The target is a VapC family toxin from a type II toxin-antitoxin system of Novosphingobium naphthalenivorans: EEQLFLSVVSLAELRHGIERLDDGGRKAALDVWLTEQLAPRFEERLLLVDPGTADQWGRVVARTQSAGRPMGAMDAFLAAHALQHQLTLVTRNVSDFEAAGVRLFNPWTEGKQS

The starting binder is a 126-residue nanobody: QVQLVESGGGLVQAGGSLRLSCAASGRGSSTYDMGWFRQAPGKEREIVGAIAPLDGSTYYADSVRGRVTISRDYAQNTVYLQMNSLKPEDTAVYYCAAWPIVRVYVVRPGANLYYWGQGTQVTVSS

Computed backbone of the complex, before any changes:
């Protein structure tokens, strides 16, 4: 069973990052990858922002504000998707999400700690 | 799906330098985070460092602070680990690893995210 899901918010962040690159072969290659490989691969596992996501988003933002660790809107949508679907968020920035109540995994550091 | 082949290991004297290479192949491999781990005899595998594909961010473990540099050649789809000022305690099998770009995915609990190479031996003699 394929265990990876893609948030539509992640697609937005990827397109933004690609568009910031200087024109050239790398930007063109990443554009092809995004449109021809990534997006089609996840058509059936793409998480959209729907009313359930919006509900979780509001809860996450309130919770993190109450904890004194306010979270940016995009991060809150990623956390909301993970919570809505009972999934783990893969991130380098574990501390940014600690107050959101979402399960986290940092592949850059987990090899030391397991 | 993703295949990783390390090279460049060998025997080197303390104080010397060595450059490891990891060629990645497979669908979408140019967009994966990549990094190096090492495992000394009788010890657990530990991260050495990593590089992100989109923003070029790097991470280095404290044990190698200031002595290693990770770089990536996107045309060759190859990641390099330049190691300088090598010490006998750097002796280990060095593994290249790849995993999906962080912040792009959410996953079911317990998912195995890592692809591993076969490893290359680095031996630092006194």
């Amino acid at each position: 069973e394929e265990q990876l899901f893609l948030s539509v918010v992640s697609l937005a962040e990827l397109r933004h990052g690609i568009e910031r690159l200087d024109d050239g072969g790398r930007k063109a290659a990443l554009d092809v990858w995004l449109t021809e490989q990534l997006a089609p691969r996840f058509e059936e596992r793409l998480l959209l922002v729907d009313p359930g996501t919006a509900d979780q988003w509001g809860r996450v933002v309130a919770r993190t504000q109450s904890a004194g660790r306010p979270m940016g809107a995009m991060d809150a949508f990623l956390a909301a998707h993970a919570l809505q679907h009972q999934l783990t968020l893969v991130t380098r920035n574990v501390s940014d999400f600690e107050a959101a109540g979402v399960r986290l995994f940092n592949p850059w550091t987990e090899g030391k700690q397991s | 799906q993703v295949q990783l082949v390390e090279s460049g290991g060998g025997l080197v004297q303390a104080g010397g330098s060595l450059r490891l290479s990891c060629a990645a192949s497979g669908r979408g491999s140019s967009t994966y985070d990549m990094g190096w781990f090492r495992q000394a005899p009788g010890k657990e595998r530990e991260i050495v460092g990593a590089i992100a594909p989109l923003d070029g961010s790097t991470y280095y473990a404290d044990s190698v602070r200031g002595r290693v540099t990770i770089s990536r050649d996107y045309a060759q789809n190859t990641v390099y680990l330049q190691m300088n000022s090598l010490k006998p305690e750097d002796t280990a099998v060095y593994y290249c690893a790849a995993w999906p770009i962080v912040r792009v995915y959410v996953v079911r609990p317990g998912a195995n995210l890592y692809y591993w190479g076969q490893g290359t031996q680095v031996t630092v003699s006194s």

The site centers on the target's strands, where binder CDR3 residues 105 to 108 form backbone hydrogen bonds with target Q3, F5, T88 and V90. The binder also meets a helical surface bearing target S10, E13, L14 and W33, and a loop bearing target F105, P107 and W108. Numbering is sequential along each chain and follows no antibody scheme.

All structures and binding outcomes here are computed, with no experimental measurement behind them. Each mutant is made from, and compared with, the best design so far, called the baseline.

The first mutant is W99→E in CDR3, where the tryptophan rests against target P107 and W108. In the model, this makes the binder less sticky toward the target. The glutamate trades those contacts for a salt bridge to target R92, which apparently cannot repay the loss of a broad aromatic surface.

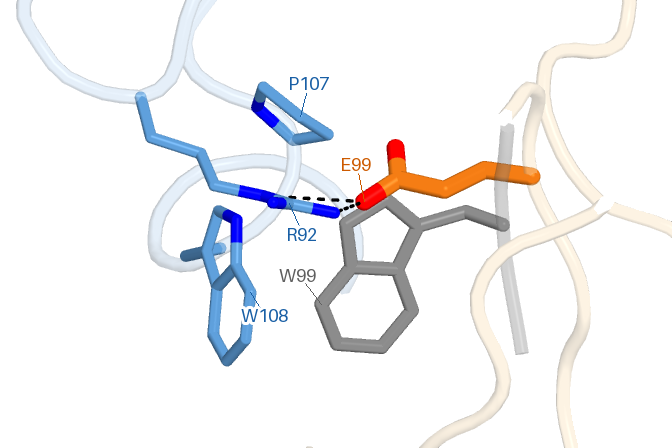
W99→E, with the old side chain in gray, the new one in orange, and target R92, P107 and W108 in blue. Here and below, any dashes link polar atoms that lie close in one sampled model; the text goes by what most predictions agree on, which may be fewer bonds.

S30→G changes a CDR1 serine that has no lasting contact with the target. The binder bearing it is predicted to stick better and becomes the baseline. Glycine makes no steady contact either, and binder L54 loses target L30, so the contacts do not explain the gain.

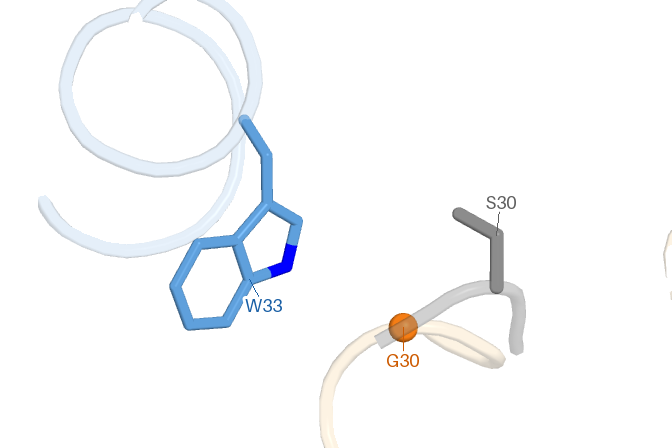
S30→G near target W33, with the old binder laid onto the new pose.

The next mutant combines the reversal G30→S with V106→L and Y114→F in CDR3. The valine lies against target F5, A82 and L87 to L89, while the tyrosine hydrogen-bonds to the backbone of target P107 and G111. This binder is computed to underperform the baseline. The serine now bonds to target W33 and Q37, and the leucine occupies much of the valine's pocket, but the phenylalanine keeps only packing against target P107. Losing the hydroxyl and undoing the glycine may both contribute.

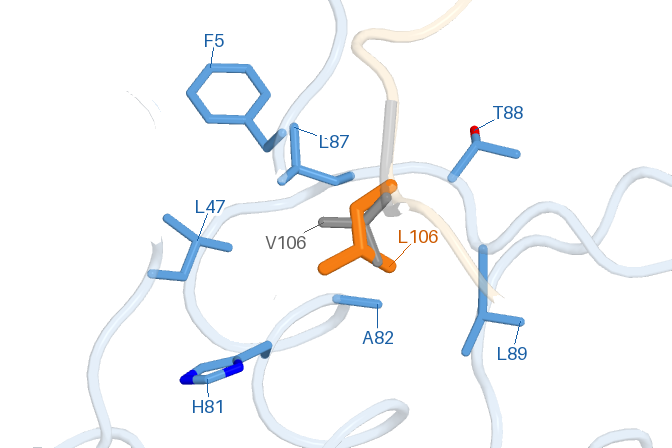
V106→L among target F5, H81, A82, L87 and L89.

V106→L, in the same pocket, is now paired with P53→A, at a CDR2 proline with no stable target partner. Predicted affinity is essentially unchanged, and the baseline stays. The alanine finds no partner either, while the leucine exchanges packing on target F5 and T88 for H81, plausibly an even trade.

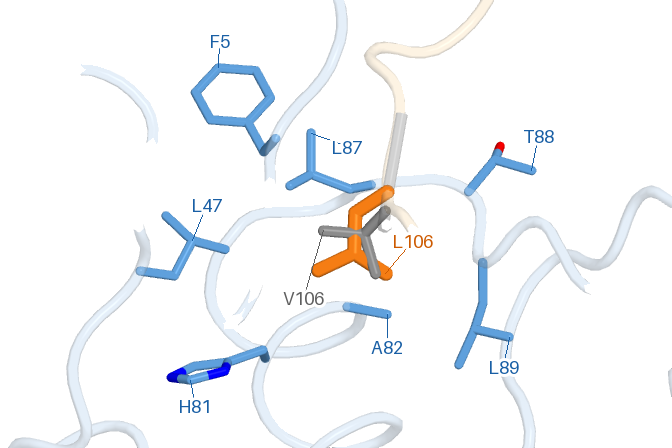
V106→L with target F5, H81, A82 and T88.

Another mutant joins P53→A to V104→S in CDR3, where the valine touches target L14 and bonds through its backbone to target S10. With both made, the binder is expected to grip more tightly, and both are carried forward. The alanine's backbone bonds to target R26, the serine only grazes its neighbors, and binder D33, I47 and L54 gain contacts with target W108, T109 and G17, respectively. The preceding mutant hints that the serine matters more, perhaps by letting the loops settle, but it is not tested alone.

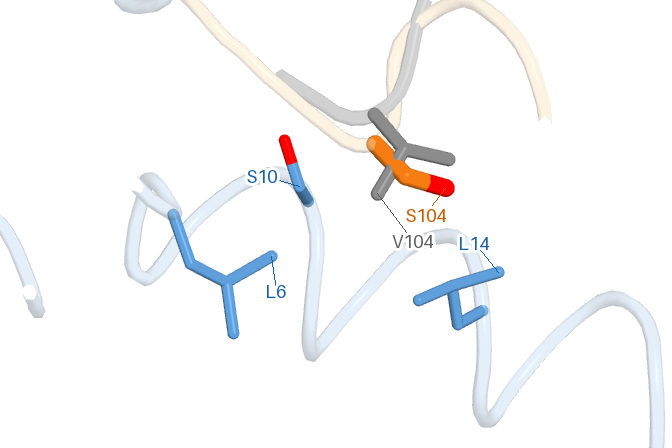
V104→S beside target L6, S10 and L14.

R103→F, R108→S and G110→Q all fall in CDR3. Binder R103 forms salt bridges with target E13 and D75, R108 pairs with the backbone of target Q3 and lies on F5, and binder G110 skims the target's tail. For this binder, the combination is predicted to hinder binding. The phenylalanine swaps the salt bridges for packing on target L78 and F97, and the other two new residues hold no contact. Loosening the backbone pairing at binder position 108 is one plausible cost.

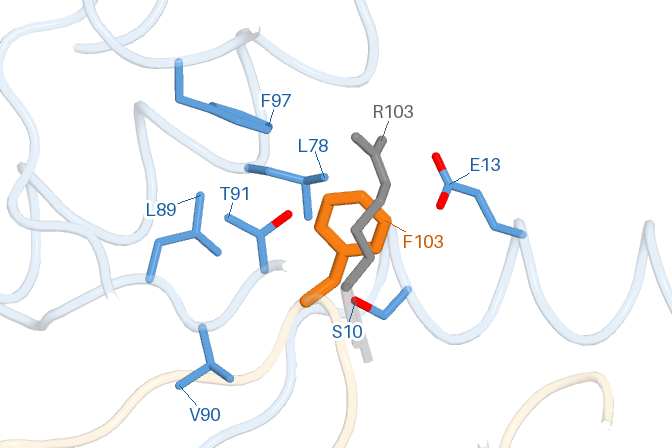
R103→F with target S10, E13, L78 and F97.

Y105→N and Y114→D replace two CDR3 aromatics, the first lying on target L4, L38 and F42, the second on target F105, P107, G111 and K112. They leave the modelled binder far less sticky. The asparagine bonds to the target backbone but loses the hydrophobic packing, and the aspartate hardly reaches the loop. Small polar groups probably cannot cover these largely nonpolar surfaces.

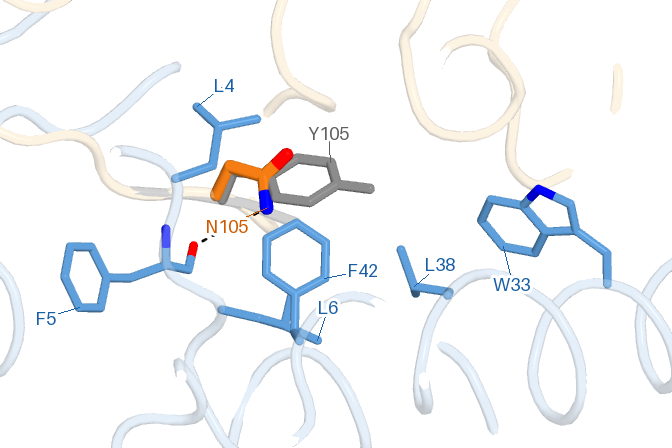
Y105→N facing target L4, F5, L38 and F42.

V106→L now comes alone, replacing a valine that touches target F5, L87, T88 and L89. This binder is predicted to stick about as well as the baseline, which is retained. The leucine keeps the backbone bond to target F5 and packs against target A82, L87 and L89, so the pocket seems to accept either aliphatic side chain.

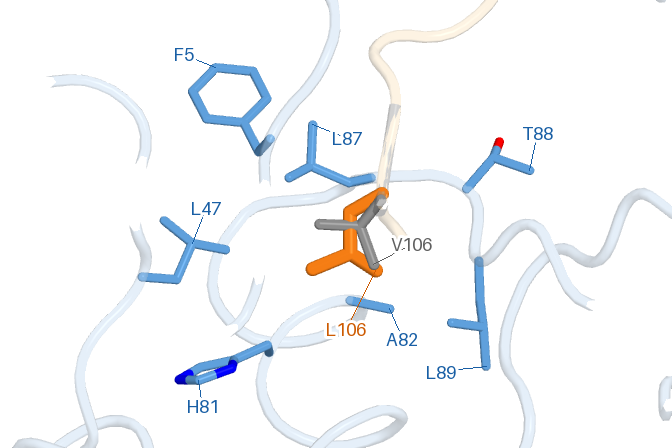
V106→L amid target F5, A82, L87 and L89.

Next, A52→S in CDR2 and R103→S accompany V106→L. The alanine touches target W108, and the arginine bridges to target E13 and D75. In the calculation this binder outperforms the baseline, and all three substitutions are kept. Binder S52 stays against target W108, S103 hydrogen-bonds to target E13, and the leucine packs as it did alone. Since leucine alone is neutral, one or both serines probably drive the gain, and the arginine's salt bridges appear dispensable.

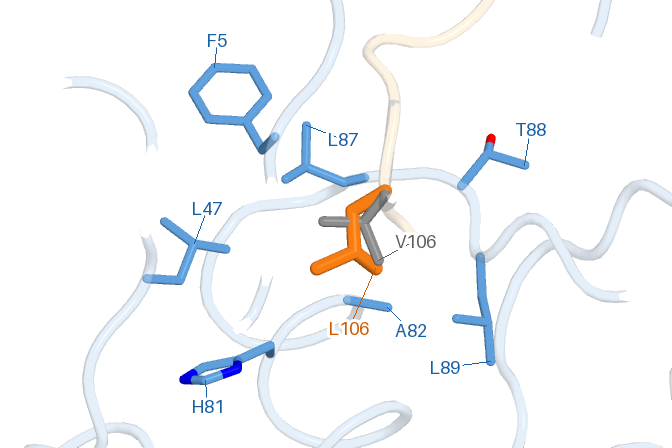
V106→L surrounded by target F5, A82, L87 and L89.

Y59→H alters a CDR2 contact with target W108, while V107→T alters a CDR3 residue lying across target L4, T88 and V90. Computed affinity is about the same, and neither is adopted. Histidine still meets target W108, and threonine keeps the backbone bond to target T88 and most of the packing. Similar shapes, a ring for a ring and a branch for a branch, likely explain the tolerance.

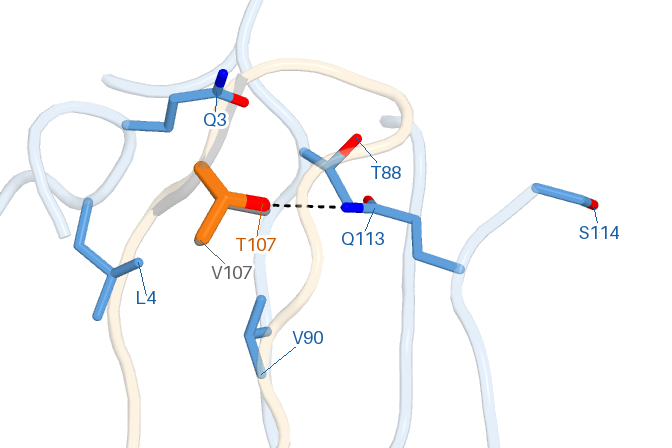
V107→T alongside target L4, T88 and V90.

L54→N replaces the CDR2 leucine that sits on target helix residues G17 and I18. Once it is made, the binder is expected to grip far more loosely. The asparagine offers only a backbone bond to target R26, and binder S103 loses its bond to target E13. Because the two side chains are similar in size, this single substitution suggests that the patch needs nonpolar contact.

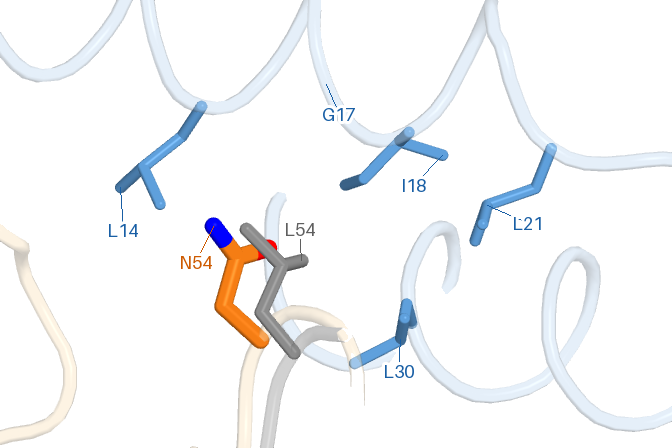
L54→N near target L14, G17, I18 and L21.

I101→R and S104→D put charges into CDR3. The isoleucine leans on target W33, and the serine by now touches target L78 and hydrogen-bonds to target T91. The pair is predicted to hinder binding severely. The arginine shifts to target L14, and the aspartate keeps only a backbone bond to target S10. Burying charge among hydrophobic residues is probably costly, and target E13 may repel the aspartate.

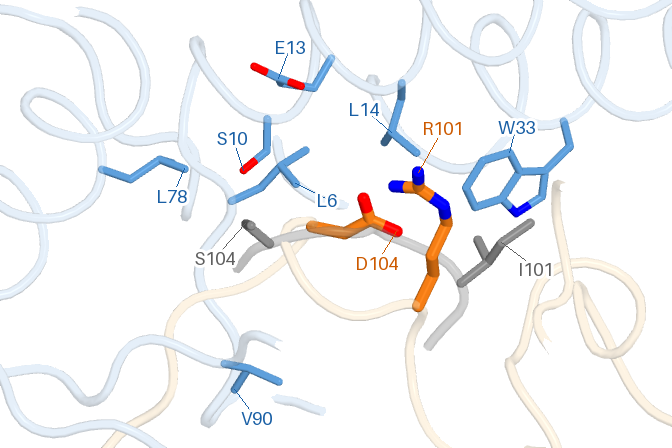
S104→D and I101→R with target S10, E13, L14, W33 and L78.

W99→Y, R108→H and L113→W change CDR3 residues that touch, in order, target P107 and W108, target Q3 and F5, and target V90 and F105. Together they make the binder much less sticky in the model. The new tryptophan keeps the leucine's partners, but the tyrosine loses target W108, and the histidine gains target L87 while losing the backbone bond to Q3. Binder D33 and S52 also leave target W108, suggesting a wider loosening around that ring.

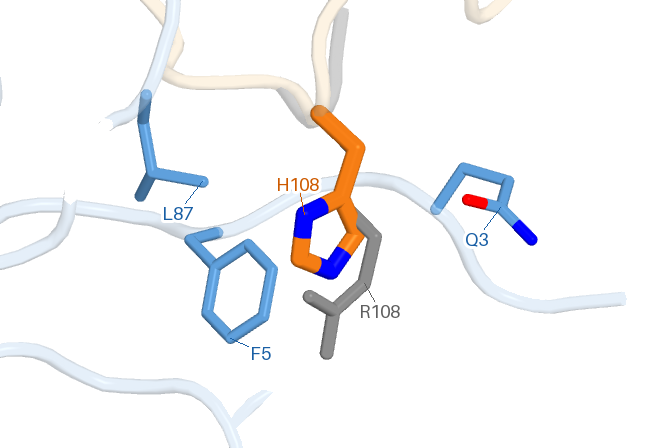
R108→H beside target Q3, F5 and L87.

T31→W in CDR1 comes with S104→F. The threonine hydrogen-bonds to target W33, as the serine does to target T91. The binder bearing both is predicted to stick worse than the baseline. The tryptophan spreads over target R26, A29, L30 and W33, and the phenylalanine over target E13, L78, T91 and F97. However, both side-chain hydrogen bonds vanish and binder L54 leaves its helix patch, so the added bulk may displace more useful contacts.

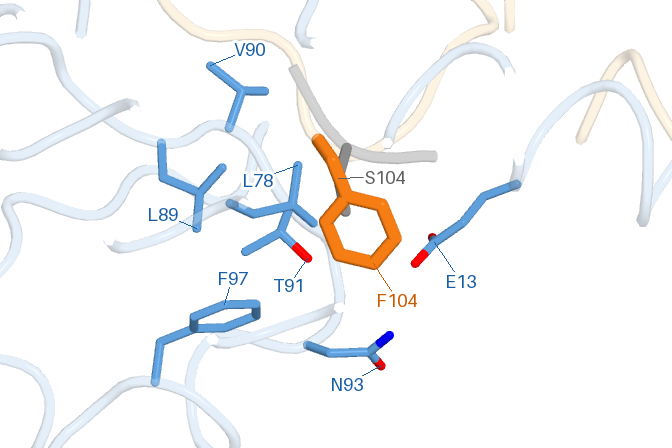
S104→F among target E13, L78, T91 and F97.

A50→H and S57→F in CDR2 are combined with L106→W. The alanine touches target W108, the serine brushes target R92 and W108, and the leucine sits against target A82, L87 and L89. This binder is computed to fall far below the baseline. The tryptophan reaches further, to target L47, L78 and H81, while the phenylalanine holds no contact. The histidine still meets target W108, but binder D33 and S52 lose it. Crowding at either site could be responsible.

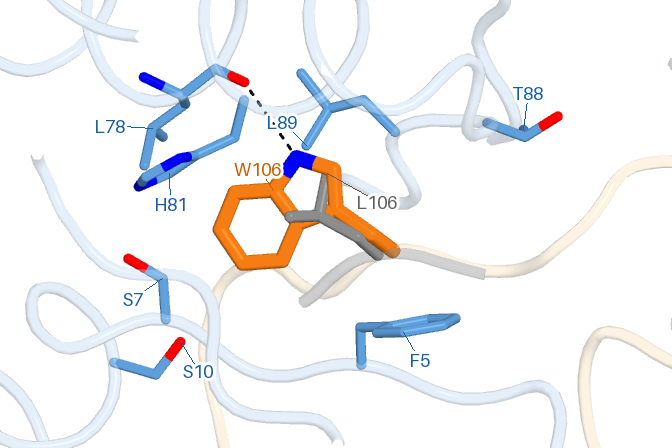
L106→W with target F5, S7, L78, H81 and L89.

P100→L and N112→D affect a CDR3 proline resting on target L4 and an asparagine that just reaches target Q113. Predicted affinity hardly moves, so the baseline stands. The leucine lightly touches target L6, L38, R41 and F42, and the aspartate has no steady partner. Gains elsewhere, such as a bond from binder Y32 to target R41, may offset lost bonds to target S114.

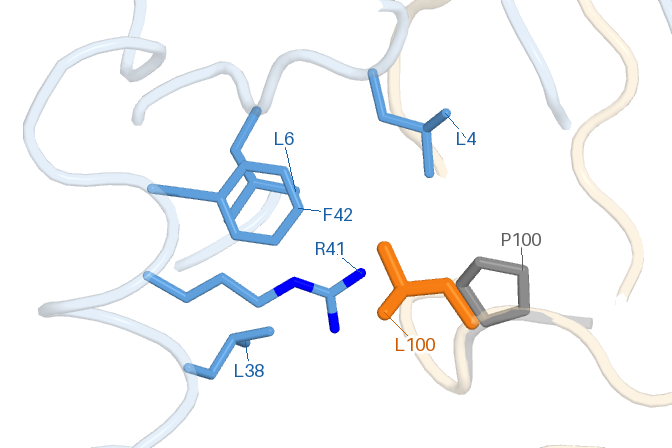
P100→L near target L4, L38, R41 and F42.

L54→P returns to the leucine on target G17 and I18, together with Y115→N at a CDR3 position without lasting contact. The resulting binder is expected to hold the target much more loosely. Binder N115 makes no steady contact, and the proline, like asparagine before it at 54, has only a backbone bond to target R26. Proline is nonpolar, so the patch probably needs leucine's reach as well as its chemistry.

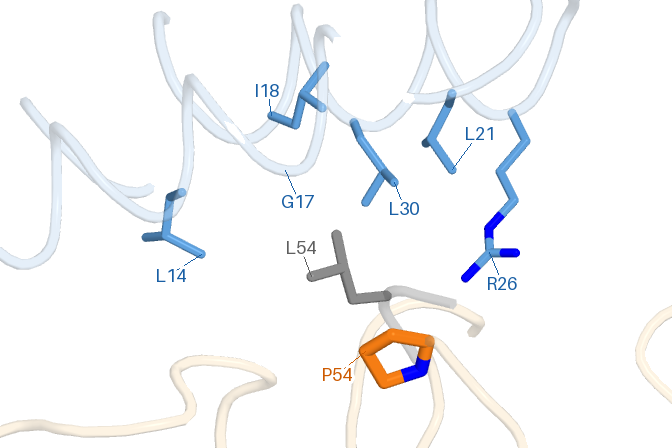
L54→P facing target G17, I18 and R26.

A50→R, S52→N and S57→D alter three small CDR2 residues, the first two against target W108 and the third only brushing it. The set is predicted to hinder binding greatly. Of the three, only the arginine holds that contact, and binder D33 and I47 lose target W108 and T109, respectively. As with histidine at 50, a larger side chain may push the target loop away.

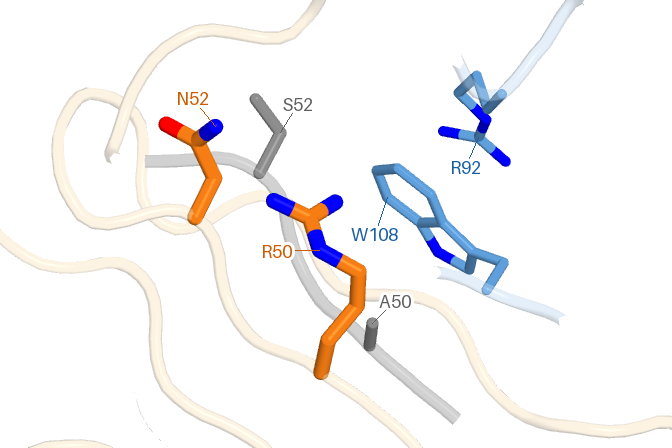
A50→R and S52→N beside target R92 and W108.

The best design overall carries S30→G, A52→S, P53→A, R103→S, V104→S and V106→L. Its interface is modelled with confidence, and it is predicted to bind far better than the starting nanobody.

Its sequence is: QVQLVESGGGLVQAGGSLRLSCAASGRGSGTYDMGWFRQAPGKEREIVGAISALDGSTYYADSVRGRVTISRDYAQNTVYLQMNSLKPEDTAVYYCAAWPIVSSYLVRPGANLYYWGQGTQVTVSS

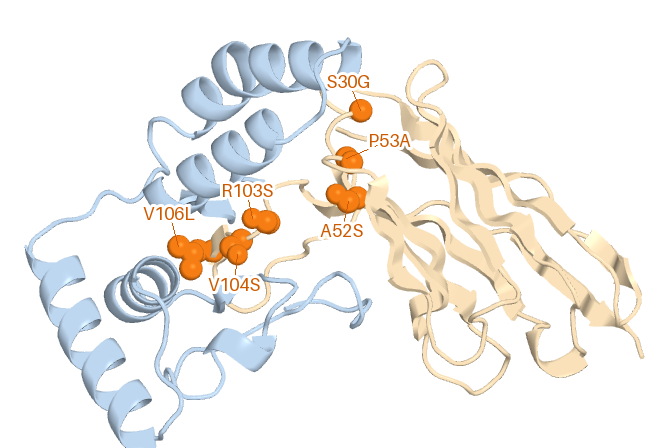
The whole final complex, with the target in pale blue, the binder in pale orange, and side chains that differ from the start as orange spheres.

Against this target, the predictions favor a CDR3 whose residues 105 to 108 pair backbone to backbone with the target's strands, with valine or leucine at binder 106 and valine or threonine at 107. They also favor leucine at binder 54 to cover target G17 and I18, the clearest single-residue requirement, and tryptophan at binder 99 against target P107 and W108. Combined substitutions suggest, less directly, keeping binder I101, Y105 and Y114 on their nonpolar patches, along with the hydrogen bonds of Y114 and the backbone pairing of R108.

Between these anchors the predictions favor small binder residues: glycine at 30, alanine at 50 and 53, and serine at 52, 103 and 104, the last two bonding to target E13 and T91. Apart from the glycine, these preferences come from substitutions made together. What they disfavor is charge at binder 101 or 104, bulk at binder 50, 104 or 106, and polar replacements for the large hydrophobic anchors. An extra salt bridge or a wider spread of contacts does not by itself improve predicted binding, particularly when the binder loses packing on target W108 or the helix at G17 and I18.